Target, a guinea pig N-terminal Ras-GEF domain-containing protein: MFSCCFPKREGSGHKSWWREGVIRRLRADMLKELVDNLVPAHLRRDPFFVPAFLAIYRRFATTRQVLDLLFLRYQSFLPDSEEDEQNKSALSSILETWLLQYPGDFCQHPDMDNLKQIVAYAFLNLSDSDIILQACRLWAQ

Starting antibody Fv: VH: QVQLVQSGAEVKKPGASVKVSCKAFGYIFMRRRIHWVRQAPGQGLEWVGWIRPFKGQTNYAQKFQGRVTMTRDTSISTAYMELSRLRSDDTAVYYCARKKKYTNASDIWGQGTMVTVSS VL: DIQMTQSPSSVSASVGDRVTIACRASESVSDYLNWYQQRPGKAPQLLIYAADRLESGVPSRFSGSGSGTDFTLTINSLQPEDFATYYCQQTNKTPHTFGGGTKLEIK

Structure prediction before any mutation:
Amino acid sequence: MFSCCFPKREGSGHKSWWREGVIRRLRADMLKELVDNLVPAHLRRDPFFVPAFLAIYRRFATTRQVLDLLFLRYQSFLPDSEEDEQNKSALSSILETWLLQYPGDFCQHPDMDNLKQIVAYAFLNLSDSDIILQACRLWAQ
Amino acid sequence: QVQLVQSGAEVKKPGASVKVSCKAFGYIFMRRRIHWVRQAPGQGLEWVGWIRPFKGQTNYAQKFQGRVTMTRDTSISTAYMELSRLRSDDTAVYYCARKKKYTNASDIWGQGTMVTVSS
Amino acid sequence: DIQMTQSPSSVSASVGDRVTIACRASESVSDYLNWYQQRPGKAPQLLIYAADRLESGVPSRFSGSGSGTDFTLTINSLQPEDFATYYCQQTNKTPHTFGGGTKLEIK
Repeated sequence: MFSCCFPKREGSGHKSWWREGVIRRLRADMLKELVDNLVPAHLRRDPFFVPAFLAIYRRFATTRQVLDLLFLRYQSFLPDSEEDEQNKSALSSILETWLLQYPGDFCQHPDMDNLKQIVAYAFLNLSDSDIILQACRLWAQ
Repeated sequence: QVQLVQSGAEVKKPGASVKVSCKAFGYIFMRRRIHWVRQAPGQGLEWVGWIRPFKGQTNYAQKFQGRVTMTRDTSISTAYMELSRLRSDDTAVYYCARKKKYTNASDIWGQGTMVTVSS
Repeated sequence: DIQMTQSPSSVSASVGDRVTIACRASESVSDYLNWYQQRPGKAPQLLIYAADRLESGVPSRFSGSGSGTDFTLTINSLQPEDFATYYCQQTNKTPHTFGGGTKLEIK
């Protein structure tokens, strides 16, 4: 006989699926906000936010999740937009720093896919950066 | 040494076309847009348009749309600007210039090519 | 198209003087304004980009300021090589329009 139709979740055995869903949504919203702030923080020369994020993000996100959000936010750049030129500059600097200071994020299986993702993105969108050269050096190791 | 070297002076009659070349040295040609800017004798600078060497994408000032064609040959690191149906007021020095990294300023300029249109 | 108005159209000055050149845009161009120097018979050379950022190799006696519609180029302690024509350029919108130029002459 079913017992779940009337009551909400039981006492201390209370189902946490709605709480887990809310927490998961809250964490996803927080991650997106943090990732969307990386470029603006760099552009305003905040000396703290980008280094802190790159140091701690693995506690609550994967490298793939961060890259996916970052590249979704910067899917394309308008050729004549000076604002987009500044965004490219900041994004290049952040990715170069990430590859240099945290190469382990890109060198372990399945994390080799993360390196391929950065290279593909940089080839199409950040052709002026040193990212591809840095990635090639990392791959050769 | 980074530089842009342009083709020599041209004298044309009205109605003709001219094609100016701009050869890049000392950097990766495919990575930087090339802008074209002209200057009539005794006058200021006028932007004509740009070309992206990688895929050959272009953007032309509306004033030149339909008369200007910008191309490139990546195998010899050379950009071209062709202006057709020339008029006497197209008489100018034509410059190519390289887009600066991460801004639309032009950081390296060719020496200029004088195009004279006279009947 | 964004109109760029420079003033003065010419200025006479002596070596060692301080000179200020103004550039006004017909609408806001944010900070997307560049300054070029053109010596007689030569191509333009970039001095200042993004309103106030000095191009590499340009002497520190050159400075830029302003945002939006009103911009200035300042040359402190003029040198003989500074006698040239100066152009502002906006790059906020295509076409990337230039000012009419300011000719700086030796007094």

The site centres on an acidic stretch of the target, where a loop carrying P79 and D80 leads into a helix bearing E82, E85, K88 and S89. A second target loop presents S127 and D128. The antibody meets this surface mainly through its heavy-chain CDRs, with the light chain helping around target D80 and E82. Numbering is sequential along each chain, and antibody residues are marked heavy-chain or light-chain. All the complexes are computer models, and the outcomes drawn from them are predictions rather than measurements.

The first mutant, heavy-chain Y102→N, ranks far lower than the start. The CDR-H3 tyrosine lies against target K88 and S89 and hydrogen-bonds to S92. The mutant cannot be placed reliably, so its contacts are unknown, but a small amide is probably a poor substitute for a broad ring.

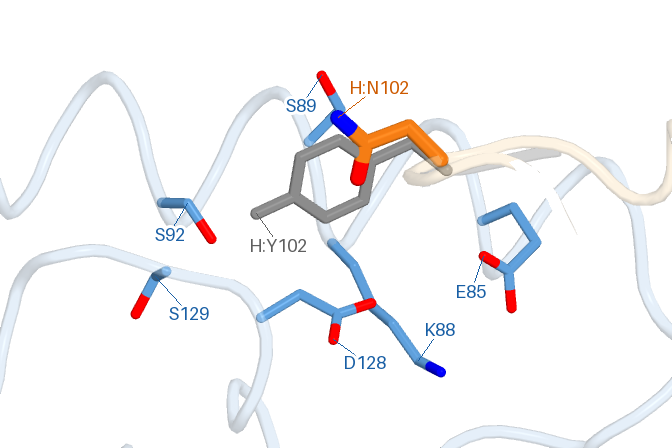
Heavy-chain Y102→N is overlaid on the earlier pose near target K88, S89 and S92, with the old side chain gray, the new one orange and target residues blue. Dashes in these pictures mark polar contacts in a single prediction; a bond that most other predictions lack is treated as absent in the text.

Heavy-chain R31→S leaves predicted affinity about level. In CDR-H1, arginine hydrogen-bonds to the backbone of target S127, whereas serine only grazes S127 and D128. That bond seems to count for little in this setting, and the starting design is retained.

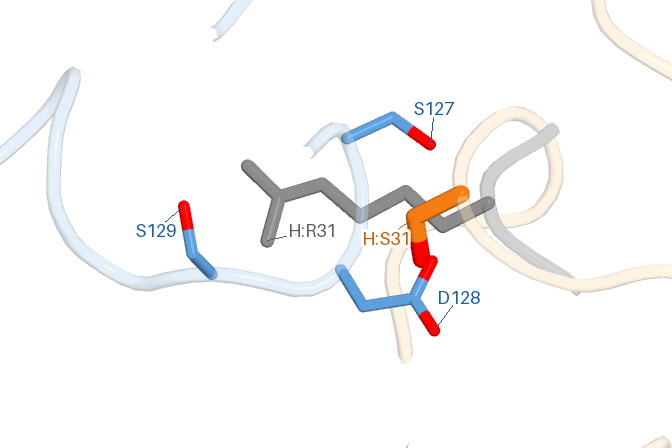
Heavy-chain R31→S is shown beside target S127, D128 and S129.

With heavy-chain T103→D, predicted affinity is lower. This CDR-H3 threonine hydrogen-bonds to target E82. No dependable pose emerges for the mutant, though replacing a hydroxyl donor with a negative charge beside a glutamate would plausibly cause repulsion.

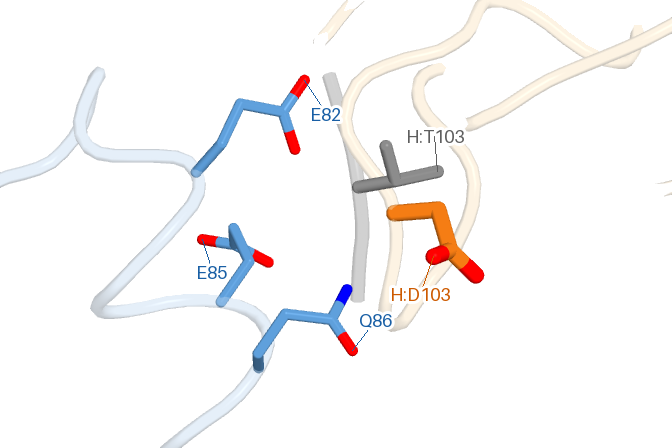
Heavy-chain T103→D is overlaid on the earlier pose near target E82, E85 and Q86.

Heavy-chain N104→F greatly improves the modelled interface. The CDR-H3 asparagine touches target E82 and hydrogen-bonds to the D80 backbone. Phenylalanine gives up that bond but spreads across D80, S81, E82 and E85, keeping the main-chain bond to E82. Even acidic residues offer carbon surfaces to a ring, and the wider packing apparently outweighs a lost salt bridge between heavy-chain R33 and target D80. This becomes the best design so far.

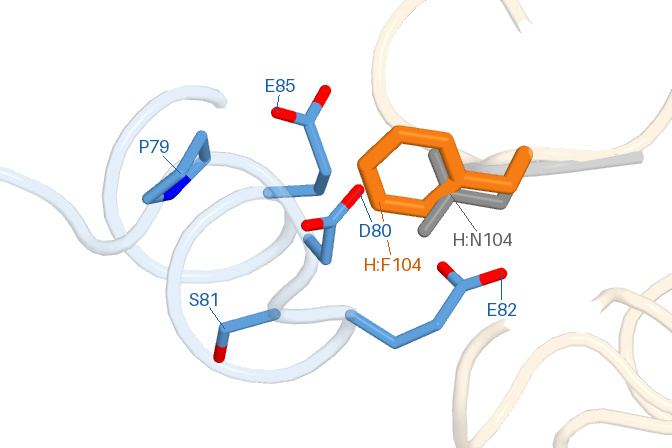
Heavy-chain N104→F appears with target D80, S81, E82 and E85.

The next mutant, heavy-chain R32→Y + T103→H, is expected to reduce affinity sharply. In the best design so far, the CDR-H1 arginine forms a salt bridge with target D128, while tyrosine makes no lasting contact. Histidine loses threonine's bond to target E82 and merely brushes E82 and E85. Either loss could be responsible, and neither edit is kept.

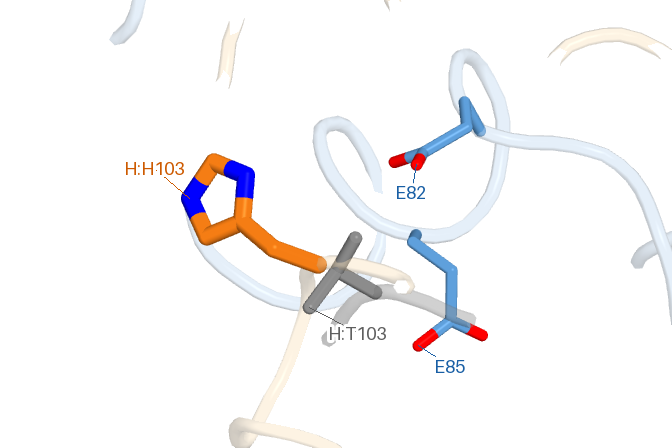
Heavy-chain T103→H is drawn with target E82 and E85.

Heavy-chain Y102→F + light-chain S30→K ranks higher. Phenylalanine lacks the hydroxyl that bonds to target S92, but it still covers K88 and S89, adds packing against D128 and S129, and bonds to D128 through its backbone. In CDR-L1, lysine reaches target E83 for a salt bridge where serine has no stable partner, and light-chain Y32 also settles against E83. The credit cannot be divided, and both edits are carried forward.

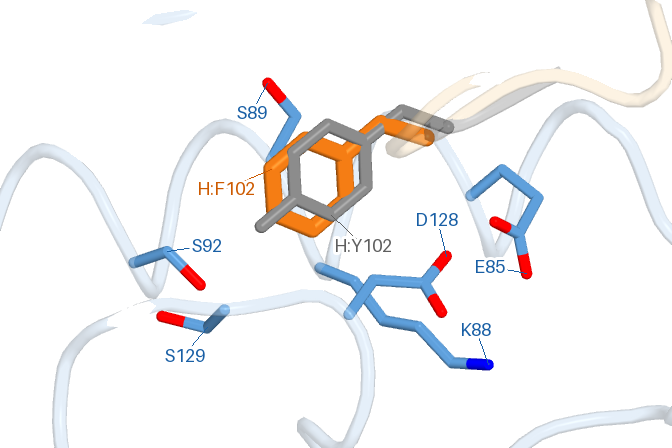
Heavy-chain Y102→F is shown among target K88, S89, S92, D128 and S129.

Heavy-chain R52→D is expected to enhance affinity. The CDR-H2 arginine sits near target K88, another positive charge. Aspartate makes no persistent contact, so the likely benefit is relief of repulsion. The similar closeness of heavy-chain R33 to target K88 also disappears, and heavy-chain R31 gains hydrogen bonds to target A122, F123 and S127. The edit joins the best design so far.

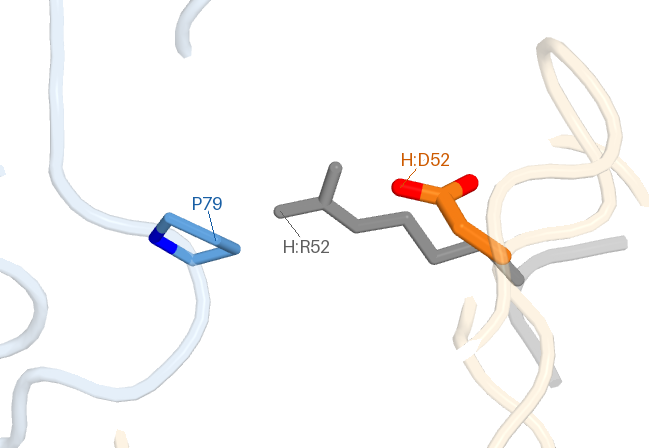
Heavy-chain R52→D is pictured near target P79.

The modelled interface deteriorates with heavy-chain T103→G. Glycine makes a main-chain bond to target E85 but has no hydroxyl to offer E82, and heavy-chain R31 loses bonds to the target backbone. Together with the aspartate result, this suggests that threonine's bond to E82 is worth preserving.

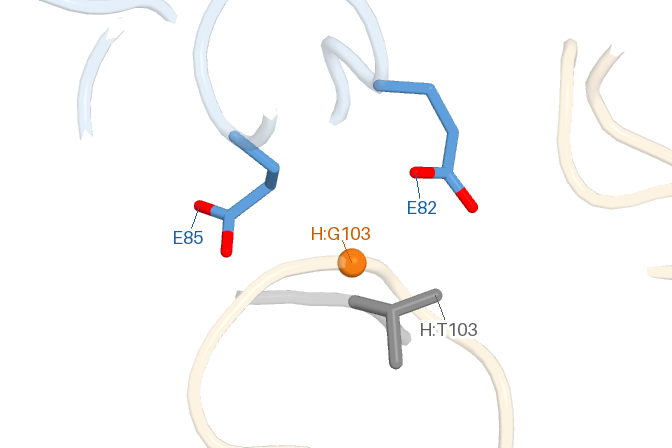
Heavy-chain T103→G appears beside target E82 and E85.

Predicted affinity is lower for heavy-chain K99→R + light-chain K30→Q. In CDR-H3, arginine keeps lysine's salt bridges to target E85 and D128 but not its packing against E85. The neutral glutamine gives up the salt bridge to target E83, and light-chain Y32 loses its hydrogen bond there. A looser hold on E83 is a reasonable explanation, although neither edit is tested alone.

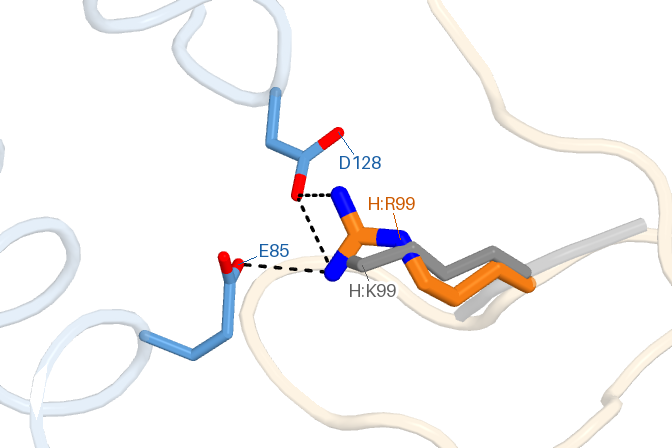
Heavy-chain K99→R is drawn with target E85 and D128.

Light-chain K30→R ranks about the same as the best design so far, so lysine stays. Arginine only skims target E83, and light-chain Y32 loses contact with that residue too. These losses do not explain the unchanged ranking, though a nearby positive charge may be enough.

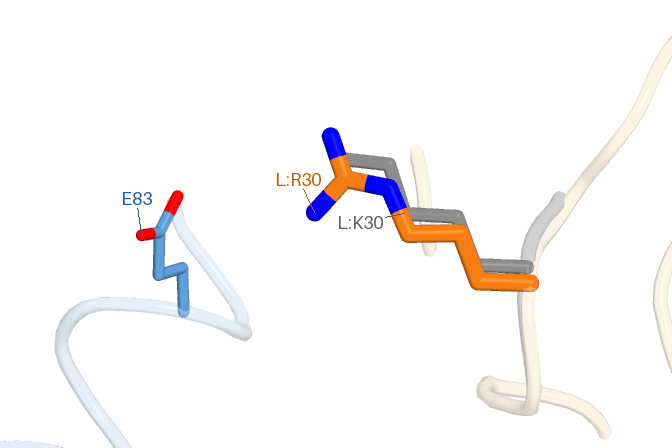
Light-chain K30→R is shown near target E83.

Heavy-chain R31→K + F104→M ranks lower. By now the arginine hydrogen-bonds to the target backbone at A122, F123, L126 and S127. Lysine, lacking its broad array of donors, rests against S127 and bonds to the S129 backbone instead. Methionine preserves most of phenylalanine's contacts but misses target S81. Both edits conserve general character, yet either may spoil the fit.

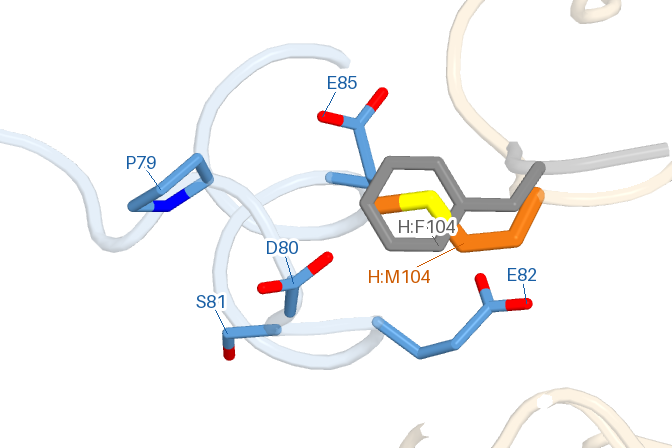
Heavy-chain F104→M is pictured with target D80, S81, E82 and E85.

With heavy-chain F102→M, the modelled interface deteriorates badly. The ring spans target K88, S89, D128 and S129, with main-chain bonds to Q86 and D128. Methionine retains only the packing against S89, and heavy-chain R31 loses much of its hold on the target backbone. Hydrophobicity alone seems insufficient here, where a flat, rigid ring can link helix and loop.

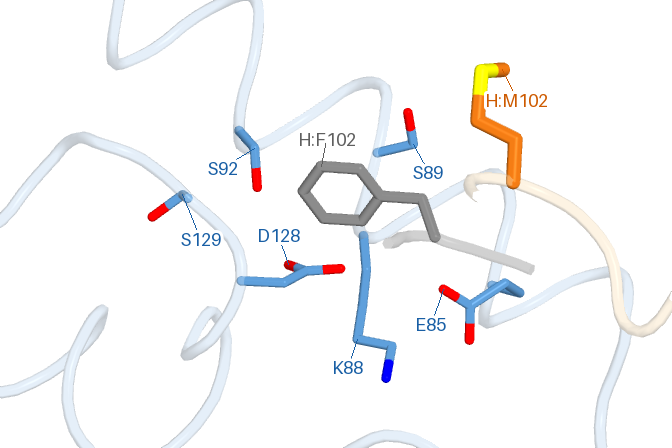
Heavy-chain F102→M appears among target K88, S89, D128 and S129.

Heavy-chain Q57→G makes no appreciable difference to predicted affinity. The CDR-H2 glutamine scarcely reaches target P79, and glycine has no regular contact, so there is apparently little to lose. The edit is not carried forward.

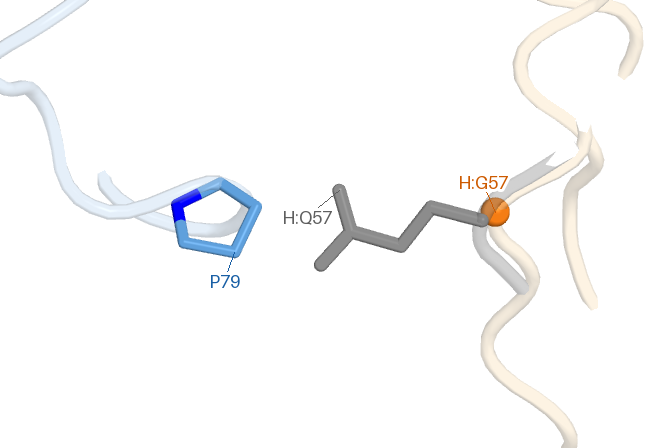
Heavy-chain Q57→G is drawn near target P79.

Heavy-chain R31→Y is expected to reduce affinity. Tyrosine lies against target S127 and D128 but replaces none of arginine's hydrogen bonds. Serine is tolerated here in the starting design, where arginine bonds only to S127. The position may matter more once the wider network forms, or tyrosine's bulk may carry its own cost.

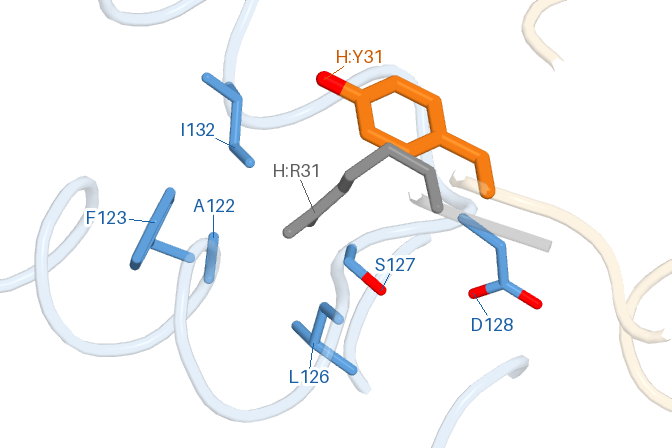
Heavy-chain R31→Y is shown with target A122, F123, L126, S127 and D128.

Heavy-chain F104→N, which restores the starting residue, ranks lower. The main-chain bond and packing at target E82 survive, but packing against D80, S81 and E85 vanishes. New salt bridges from heavy-chain R33 to target D80 and E85 do not compensate, which again points to the value of the ring's coverage.

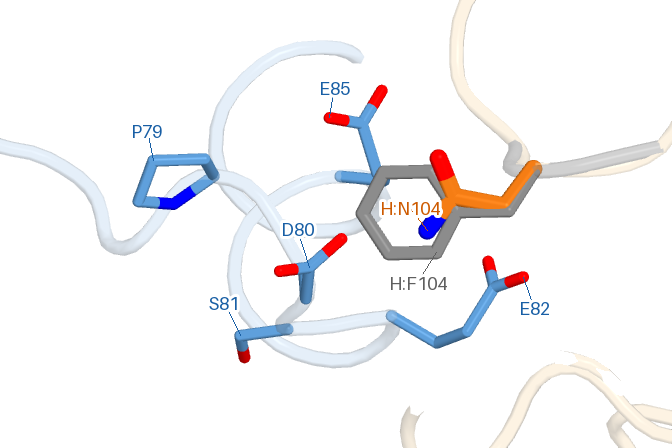
Heavy-chain F104→N appears beside target D80, S81, E82 and E85.

For heavy-chain W50→R + F102→N, predicted affinity is far lower. The CDR-H2 tryptophan covers target P79 and D80 and hydrogen-bonds to D80, whereas arginine pairs with E82. Asparagine trades phenylalanine's broad packing for contact with target S92 and hydrogen bonds to S89, E96 and D128. The antibody also shifts on the target, and its new polar contacts seem unable to make up for the missing rings.

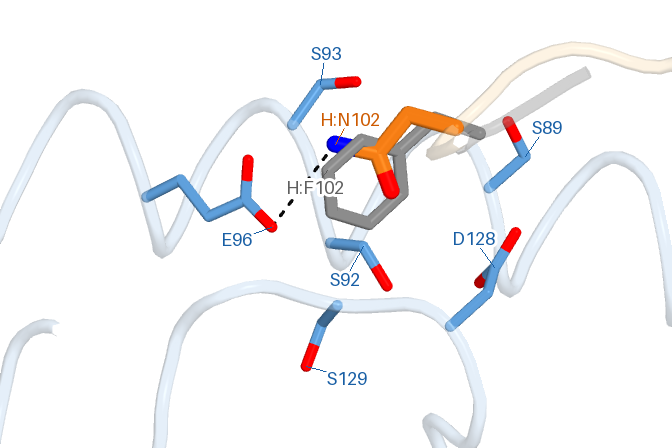
Heavy-chain F102→N is shown near target S89, S92, E96 and D128, with the earlier antibody overlaid on the new pose.

The best design overall carries heavy-chain R52→D + Y102→F + N104→F with light-chain S30→K. It ranks far higher than the start, and its interface is modelled with confidence.

Final antibody Fv: VH: QVQLVQSGAEVKKPGASVKVSCKAFGYIFMRRRIHWVRQAPGQGLEWVGWIDPFKGQTNYAQKFQGRVTMTRDTSISTAYMELSRLRSDDTAVYYCARKKKFTFASDIWGQGTMVTVSS VL: DIQMTQSPSSVSASVGDRVTIACRASESVKDYLNWYQQRPGKAPQLLIYAADRLESGVPSRFSGSGSGTDFTLTINSLQPEDFATYYCQQTNKTPHTFGGGTKLEIK

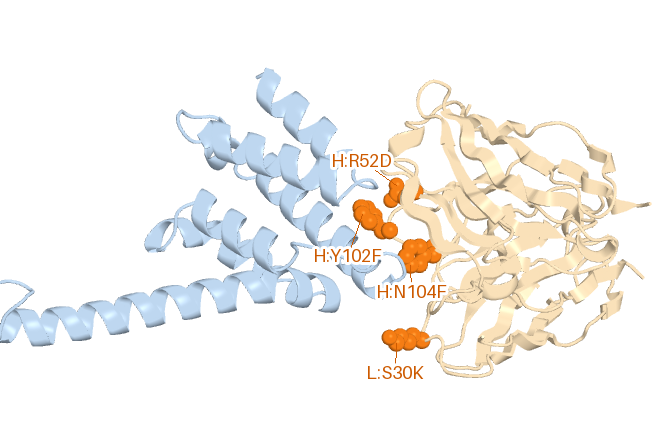
The final complex shows the target in pale blue and the antibody in pale orange, with side chains that differ from the start as orange spheres.

Against this target, the predictions favor aromatic rings at the centre of CDR-H3: phenylalanine at heavy-chain 104 over target D80, S81, E82 and E85, and another at heavy-chain 102 joining K88 and S89 to the D128 loop. Between them, heavy-chain T103 supplies a small hydrogen-bond donor for target E82. Heavy-chain W50 and N59 hold target D80, while light-chain Y32 and T91 meet E82.

Positive side chains are favored where they have partners: heavy-chain R31 for the target backbone around A122 to S127, heavy-chain K99 and K101 for target E85, D128 and D130, and probably lysine or arginine at light-chain 30 near target E83. Acidic as the site is, aspartate ranks above arginine at heavy-chain 52, likely because of target K88. The models argue against positive charge there, against aspartate or glycine at heavy-chain 103, and above all against exchanging the central rings for small polar or flexible side chains.